Scientist: An arginine sits on a strand of our target, a bacterial DsrE family protein, beside a helix ending in alanines and a lysine. Facing it is a 92-residue minibinder.

The target sequence is MHGDKHHDHHEHHGSDDERGRKRRTTIVISRHGMGDAPAELSLKLVQSHLGLLDADDRVPYAICLYGEGVKLAVEGSAVLDELRSLAAKGARVVVCTTCLNFFGLADRLQAGAAGSMKDIVEMQWNAKRVITL

The starting binder is DKKLRKALKQIKKFEKQVKKIIKEVLKAARDPKKVKKLRKQVLKIGNKLHQILVEHKIDDDVKEVRRARRALRKALRIIKVARKENRRRQNQ

A model of the two together, with the target as the first chain:
């Protein structure tokens, strides 16, 4: 109980590590698009959002794709270039393996890397800020 | 341990490949078709690097990773500038 309430142990360790975590943003995309909207609009919004991140070199710590969001990282996706560019710049683009297998898409992954839900939880907990699109 | 060493060697190889592409972009900067092709190659290398990091759980602070990332960022910056310049010339 005291350990959870006293995270002071982390505040004294490595200023670079703590500064890095303070600036870490994880983006979560759990749908084939952004927001609650018809498919065409939802896709345009996620394209715009990722495109702006890439153009402005706003490189998140991680981009976690699960649910239908895994479809953004497979063959035919309009955002493959943006996801690949952000990953090349340092973003950890993790694509849920369970979801890829459910949809039969594992062999068509073209951006990011397949990862477990444990990996996704770690990416979320290692971030100072988590943004769900 | 031995799998990690192999992965680090591959990452060093990626850095060298990207540095070679940077030279090719600088030589062909005014050729939009060649710049587009070289960008695809950079993005493929970046994706392969990313897959190795996730598979082997390699930290971003590892020297080989930092060097490869720096090369990738430089390549993408140079390509971005070249593509903008080519579009400006095309639109005049």
């Amino acid at each position: 109980m005291h350990g959870d309430k006293h995270h002071d142990h982390h505040e004294h360790h490595g200023s670079d590590d703590e500064r890095g975590r303070k600036r870490r943003t994880t983006i979560v995309i759990s749908r084939h698009g952004m927001g609650d909207a018809p498919a065409e609009l939802s896709l345009k919004l996620v394209q715009s959002h990722l495109g702006l991140l890439d153009a402005d070199d706003r490189v998140p710590y991680a981009i976690c794709l699960y649910g239908e969001g895994v479809k953004l990282a497979v063959e035919g996706s309009a955002v493959l270039d943006e996801l690949r560019s952000l990953a090349a710049k340092g973003a950890r683009v993790v694509v849920c393996t369970t979801c890829l297998n459910f949809f039969g898409l594992a062999d068509r992954l073209q951006a990011g890397a397949a990862g477990s839900m444990k990996d996704i939880v770690e990416m979320q907990w290692n971030a100072k800020r988590v943004i769900t699109l | 341990d031995k799998k990690l060493r192999k992965a680090l060697k591959q990452i060093k190889k990626f850095e060298k490949q990207v540095k070679k592409i940077i030279k090719e972009v600088l030589k062909a900067a005014r050729d939009p078709k060649k710049v587009k092709k070289l960008r695809k190659q950079v993005l493929k290398i970046g994706n392969k690097l990313h897959q190795i990091l996730v598979e082997h759980k390699i930290d971003d602070d590892v020297k080989e990773v930092r060097r490869a990332r720096r090369a990738l960022r430089k390549a993408l910056r140079i390509i971005k500038v070249a593509r903008k310049e080519n579009r400006r010339r095309q639109n005049q």

How does the binder meet that arginine?

Colleague: The target's Arg92 pairs with Asp60, in the loop between the binder's second and third helices, while those helices cover the neighbouring surface. All structures and effects on binding here come from computation, with no experiment behind them.

Scientist: With that design as the baseline, what does lysine 57 to arginine do in the binder's loop?

Colleague: Predicted binding is essentially unchanged. The lysine has no stable partner, whereas arginine forms a salt bridge with the target's Asp119. That brings no clear gain, so the baseline stays.

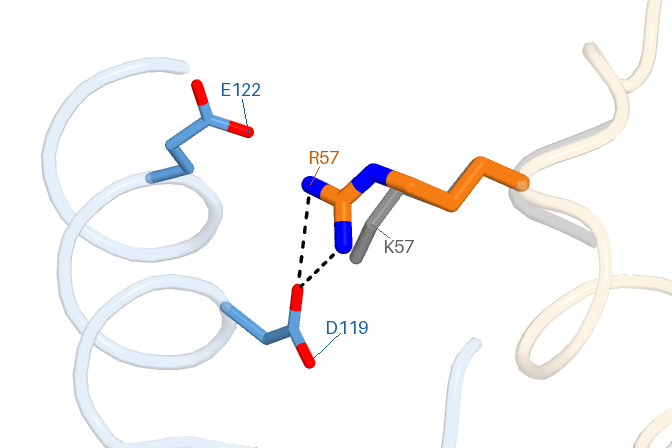
Lysine 57 to arginine near the target's Asp119 and Glu122, with the old side chain gray, the new one orange and target residues blue. Each close-up shows one of several predicted models, with close polar atoms joined by dashes; the text goes by what most predictions agree on, which may be fewer bonds.

Scientist: And asparagine 47 to glutamate, in the second helix?

Colleague: The predicted effect is neutral. Asparagine hydrogen-bonds to the backbone of the target's Gly112, while glutamate only grazes its Gln110. That bond seems dispensable, but the replacement is not adopted.

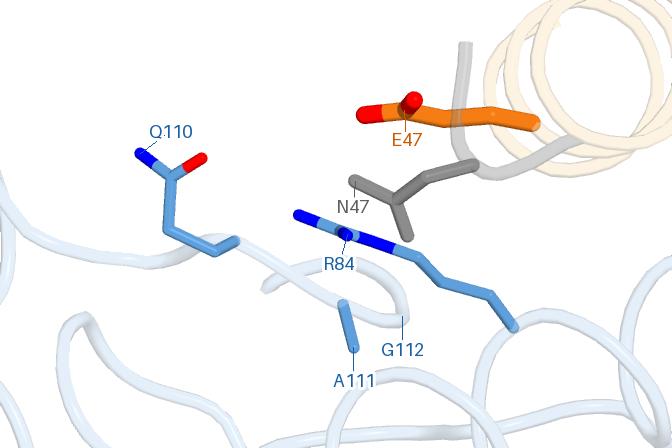
Asparagine 47 to glutamate, with the target's Arg84, Gln110 and Gly112.

Scientist: What about aspartate 60 to glutamate, in the loop?

Colleague: That is expected to reduce affinity. The salt bridge to the target's Arg92 gives way to faint contact with Gly90 and Arg92. The charge is the same, so the extra carbon probably misplaces the carboxylate. Asp60 stays.

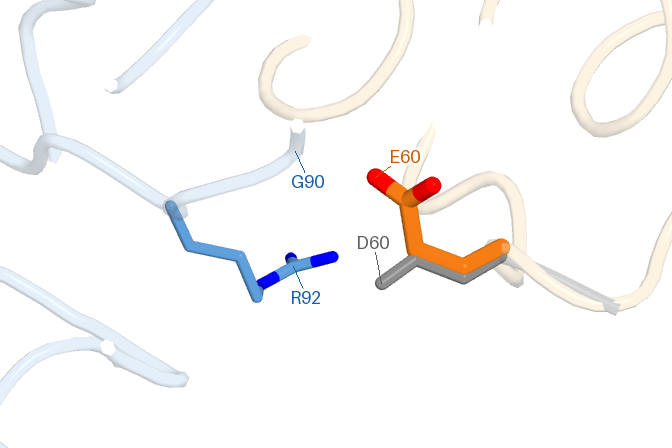
Aspartate 60 to glutamate beside the target's Gly90 and Arg92.

Scientist: Suppose a round combines lysine 57 to arginine with arginine 69 to threonine, in the third helix.

Colleague: Predicted binding is improved, and both enter the baseline. Arg57 again pairs with the target's Asp119. Threonine gives up arginine's hydrogen bond to the target's Ala87 backbone and only brushes Ala88 to Gly90, while the binder's Gln51 gains a bond to the target's Gly112 backbone. Since Arg57 alone is neutral, the gain appears to need Thr69, perhaps because it removes a positive charge near the target's Lys89.

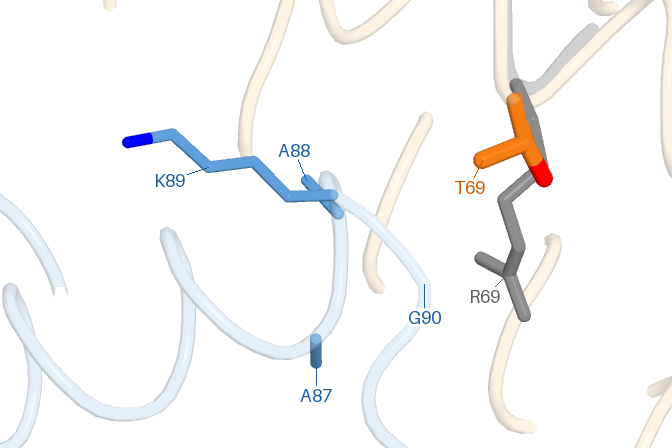
Arginine 69 to threonine beside the target's Ala87, Ala88, Lys89 and Gly90.

Scientist: How does leucine 72 to glutamate fare, in the third helix?

Colleague: The predicted effect is negative, so leucine remains. Both rest against the target's Ala88, but a methyl group offers a carboxylate no compensation for lost water. The binder's Asp60 also trades the target's Arg92 for Arg24, so the cost may extend to the loop.

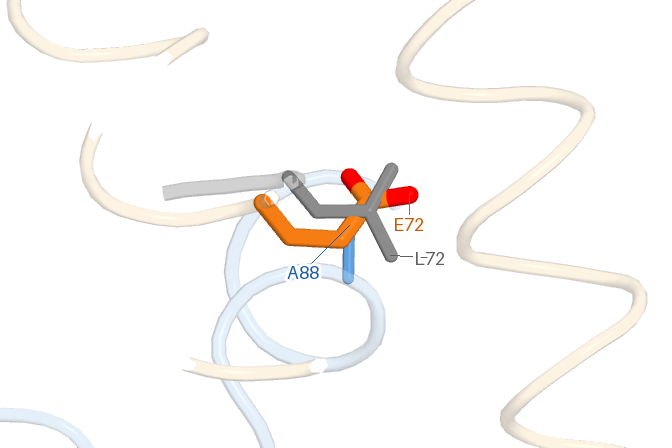
Leucine 72 to glutamate next to the target's Ala88.

Scientist: And aspartate 59 to serine, in the loop?

Colleague: Predicted binding is about the same. Either side chain merely skims the target's Arg92, suggesting that this charge matters less than the one next door. The baseline keeps aspartate.

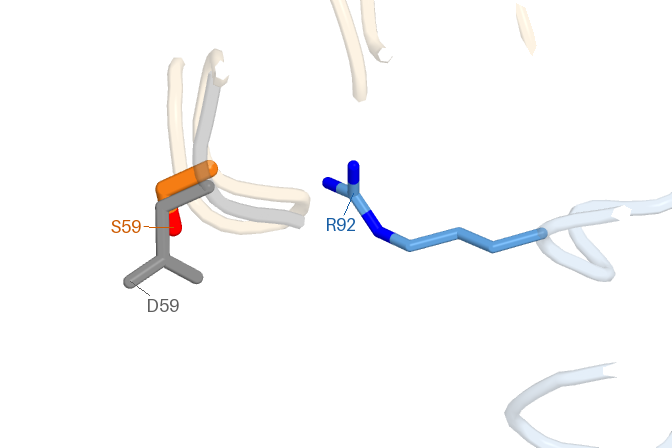
Aspartate 59 to serine near the target's Arg92.

Scientist: What happens with arginine 73 to tyrosine, in the third helix?

Colleague: Predicted binding is reduced, and arginine is retained. It lies along the target's Lys89 and hydrogen-bonds to that residue's backbone. Tyrosine contacts the target's Lys89 and Asp57 but loses the bond, and the binder's Leu72 leaves the target's Ala88. Bulk alone seems insufficient.

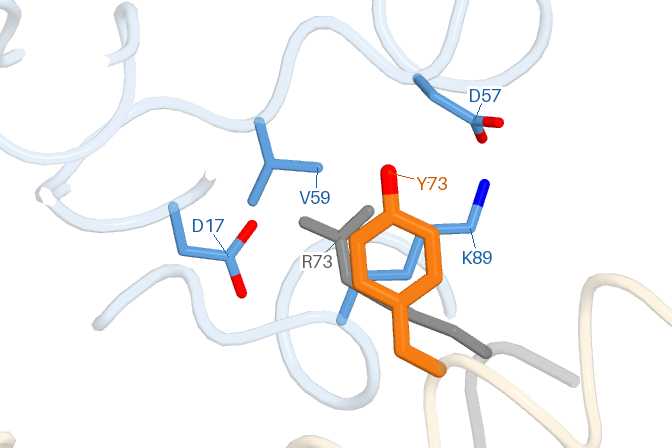
Arginine 73 to tyrosine, with the target's Asp57, Val59 and Lys89.

Scientist: Back in the loop, what about arginine 57 to glutamine?

Colleague: It is expected to reduce affinity. Neutral glutamine hardly reaches the target's Asp119, and the salt bridge disappears. Arg57 stays, and apparently contributes in this baseline despite its neutral first round.

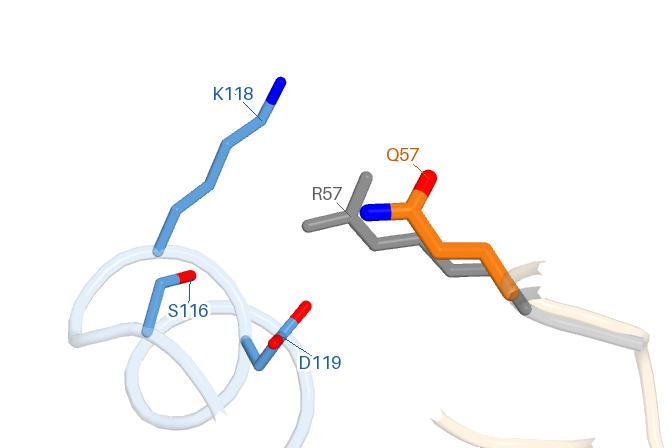
Arginine 57 to glutamine near the target's Ser116, Lys118 and Asp119.

Scientist: And arginine 73 to serine?

Colleague: The predicted effect is strongly negative, so it is dropped. Serine loses both the backbone bond and the close packing with the target's Lys89, despite a new salt bridge between the binder's Arg77 and the target's Asp57. Tyrosine preserves packing, which may explain its smaller penalty.

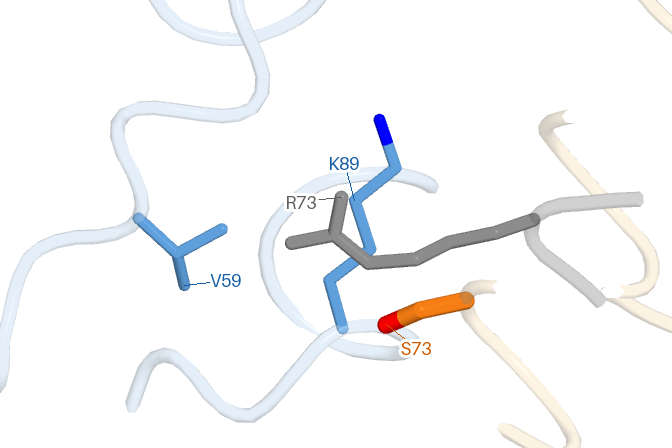
Arginine 73 to serine beside the target's Val59 and Lys89.

Scientist: Take threonine 69 to arginine together with lysine 80 to arginine, both in the third helix.

Colleague: Predicted binding is reduced, and neither is kept. Arg69 regains its bond to the target's Ala87. Arg80 exchanges lysine's bond to the target's Ala55 backbone for bonds with Asp54, but approaches the like-charged Lys89. The binder's His50 and Ile58 lose backbone bonds to the target's Ala91 and Arg92, respectively. This fits the earlier preference for Thr69, though the round cannot divide the blame.

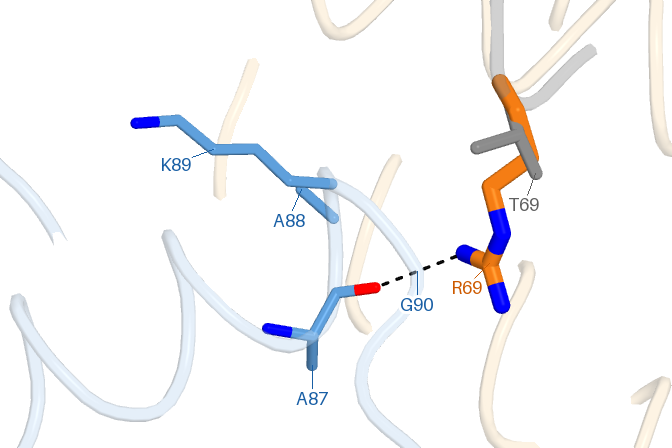
Threonine 69 to arginine, with the target's Ala87 through Gly90.

Scientist: What does asparagine 47 to valine do?

Colleague: Its predicted effect is negative, so asparagine remains. In this baseline it lightly touches the target's Ala111 and Gly112. Valine leans against the target's Arg84 instead, and the binder's Gln51 loses its hold on the target's Gly112 and Ala113. Since glutamate is tolerated, this spot may prefer polar residues, or valine's branching may disturb the helix.

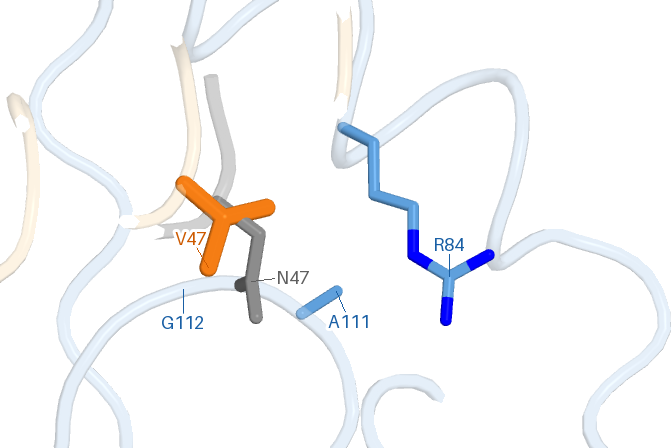
Asparagine 47 to valine near the target's Arg84, Ala111 and Gly112.

Scientist: How about isoleucine 58 to glutamine with aspartate 59 to tryptophan, in the loop?

Colleague: The pair is expected to reduce affinity and is set aside. Ile58's backbone bond to the target's Arg92 disappears, and neither new residue finds a lasting partner. The loop may shift, but either replacement could be responsible.

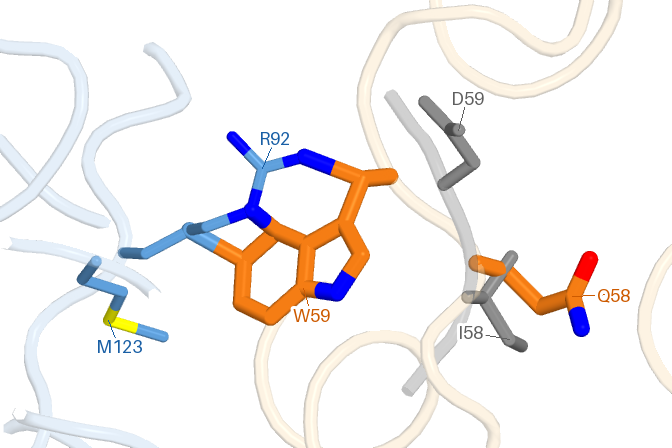
Isoleucine 58 to glutamine and aspartate 59 to tryptophan, with the target's Arg92 and Met123.

Scientist: And leucine 49 to arginine, in the second helix?

Colleague: This is expected to enhance affinity, and it joins the baseline. Leucine makes no consistent target contact, while arginine reaches the backbone of the target's Ala87. Carbonyls at a helix end often lack partners, which plausibly suits a long, positively charged hydrogen-bond donor.

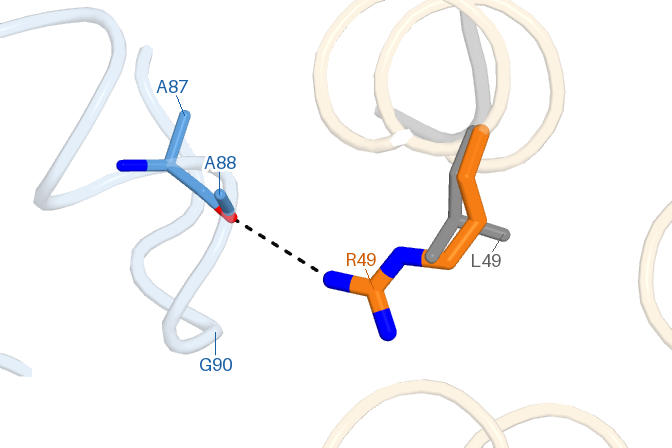
Leucine 49 to arginine beside the target's Ala87, Ala88 and Gly90.

Scientist: What follows from leucine 43 to arginine, in the second helix, plus isoleucine 58 to valine?

Colleague: Predicted binding is greatly reduced, so both are discarded. Leu43 sits against the target's Ser85. Arg43 instead pairs with the target's Asp81, which the binder's Arg39 loses, so one salt bridge just displaces another. Val58 keeps the backbone bond to the target's Arg92, but its smaller side chain could also contribute to the loss.

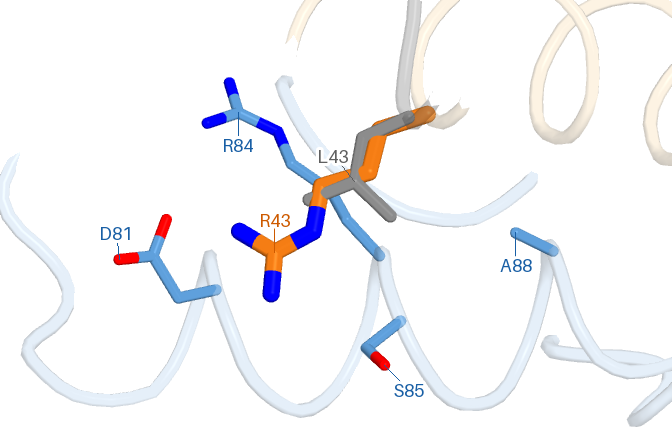
Leucine 43 to arginine, with the target's Asp81, Arg84 and Ser85.

Scientist: What about histidine 50 to asparagine, in the second helix?

Colleague: The predicted effect is positive, and Asn50 is carried forward. It keeps histidine's contact with the target's Ala87 and bond to the Val93 backbone, while giving up packing against Val93, Gly112 and Ala113. The binder's Leu43 now meets the target's Arg84, and Asn47 engages the target's Ala111 and Gly112. The smaller residue may let the helix settle closer.

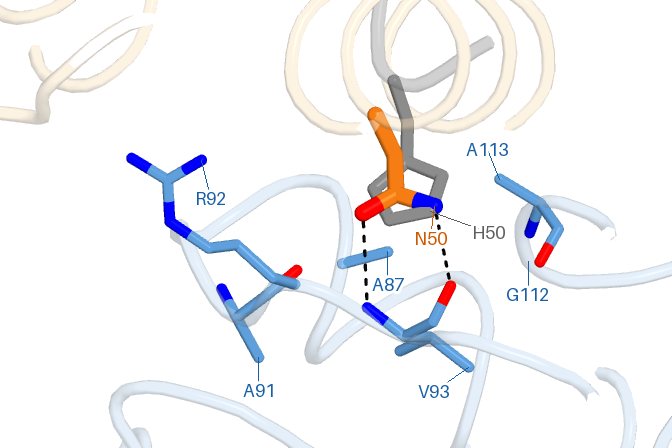
Histidine 50 to asparagine among the target's Ala87, Val93, Gly112 and Ala113.

Scientist: And valine 54 to arginine, in that helix, with isoleucine 58 to alanine?

Colleague: They are expected to reduce affinity sharply, and the baseline stands. Valine fits against the target's Val94 and Ala113, whereas arginine keeps only Ala113. The binder's Asn47 also loses its contacts, although Ala58 still bonds to the target's Arg92 through its backbone. A charge on a nonpolar patch could be costly, as could trimming Ile58.

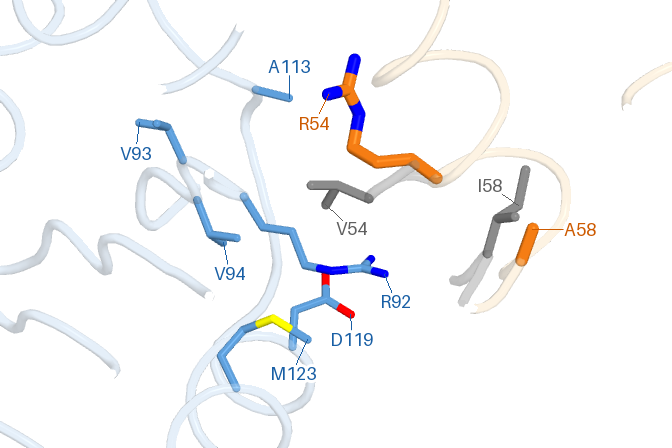
Valine 54 to arginine and isoleucine 58 to alanine, with the target's Arg92, Val94 and Ala113.

Scientist: How does threonine 69 to methionine compare?

Colleague: Predicted binding is effectively unchanged, so threonine stays. Methionine presses against the target's Gly90, which threonine only brushes, but the binder's Arg49 loses its bonds to the target's Ala87 and Ala88. Those changes may cancel.

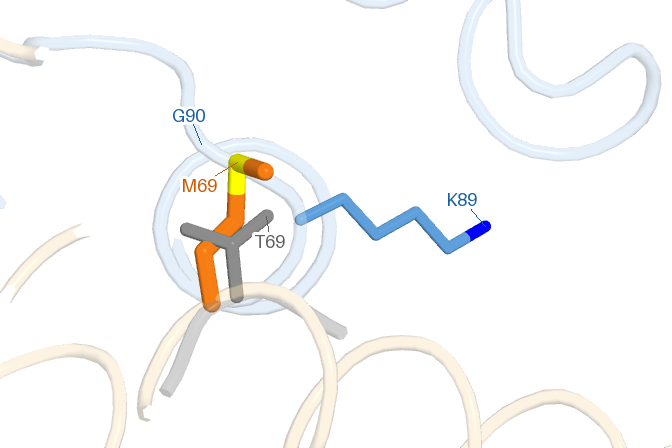
Threonine 69 to methionine near the target's Lys89 and Gly90.

Scientist: And leucine 43 to phenylalanine with asparagine 47 to aspartate?

Colleague: The predicted effect is neutral, and neither is adopted. Phenylalanine extends leucine's packing from the target's Arg84 and Ser85 to Asp81. Aspartate swaps the target's Ala111 and Gly112 for a salt bridge with Arg84. The binder's Arg49 and Gln51 each lose a hydrogen bond, possibly offsetting any gain.

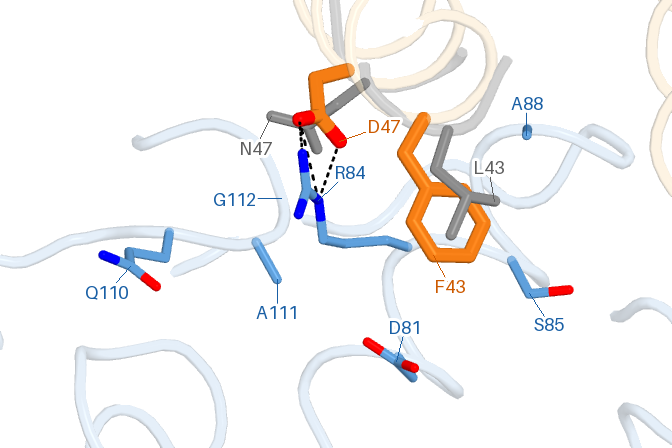
Leucine 43 to phenylalanine and asparagine 47 to aspartate, with the target's Asp81, Arg84, Ser85 and Gly112.

Scientist: What does lysine 80 to arginine do alone?

Colleague: Predicted binding is about level, and lysine stays. Arginine keeps the bond to the target's Ala55 and adds links to its Asp54 and Asp57, but nearby Lys89 may repel it. This points toward Arg69 as the cause of the earlier paired loss, although the baseline differs.

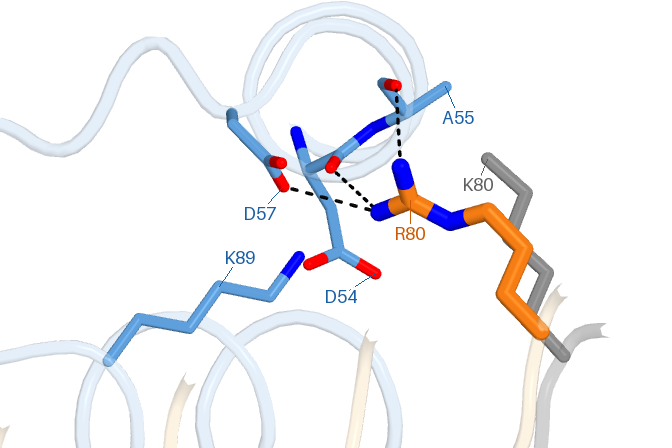
Lysine 80 to arginine near the target's Asp54, Ala55, Asp57 and Lys89.

Scientist: Which design comes out best overall?

Colleague: The baseline carrying Arg49, Asn50, Arg57 and Thr69. Its predicted binding is greatly improved over the start, and its interface is modelled with confidence.

Its sequence is DKKLRKALKQIKKFEKQVKKIIKEVLKAARDPKKVKKLRKQVLKIGNKRNQILVEHRIDDDVKEVRRATRALRKALRIIKVARKENRRRQNQ

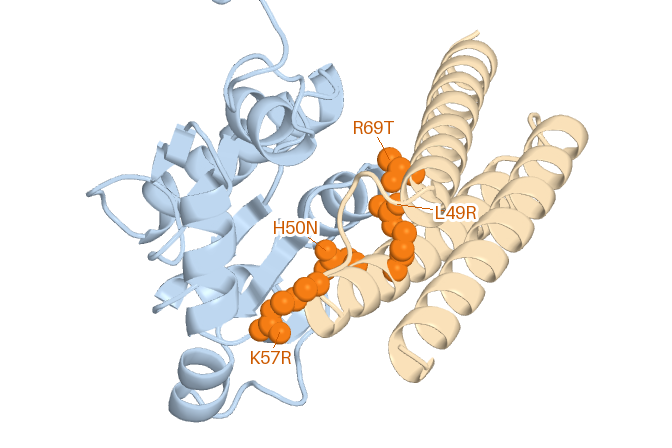
The final complex, with the target pale blue, the binder pale orange and side chains that differ from the start as orange spheres.

Scientist: So what does this target want from a binder?

Colleague: The predictions favor hydrogen-bond donors that reach its exposed backbone: the binder's Arg49 to the target's Ala87 and Ala88, compact Asn50 to Val93, and long Arg73 to Lys89. In the binder's loop, they favor Arg57 opposite the target's Asp119 and short, acidic Asp60 opposite Arg92. Nonpolar Leu72 suits the target's Ala88. The binder's Leu43, Val54 and Ile58 also look worth keeping, though that evidence comes only from paired replacements. Binder position 47 does best when polar, and position 69 when uncharged.

The predictions argue against glutamate at binder positions 60 or 72, valine at 47, glutamine at 57, and tyrosine or especially serine at 73. An added salt bridge often brings no predicted gain, so judge each new contact alongside what its neighbours lose.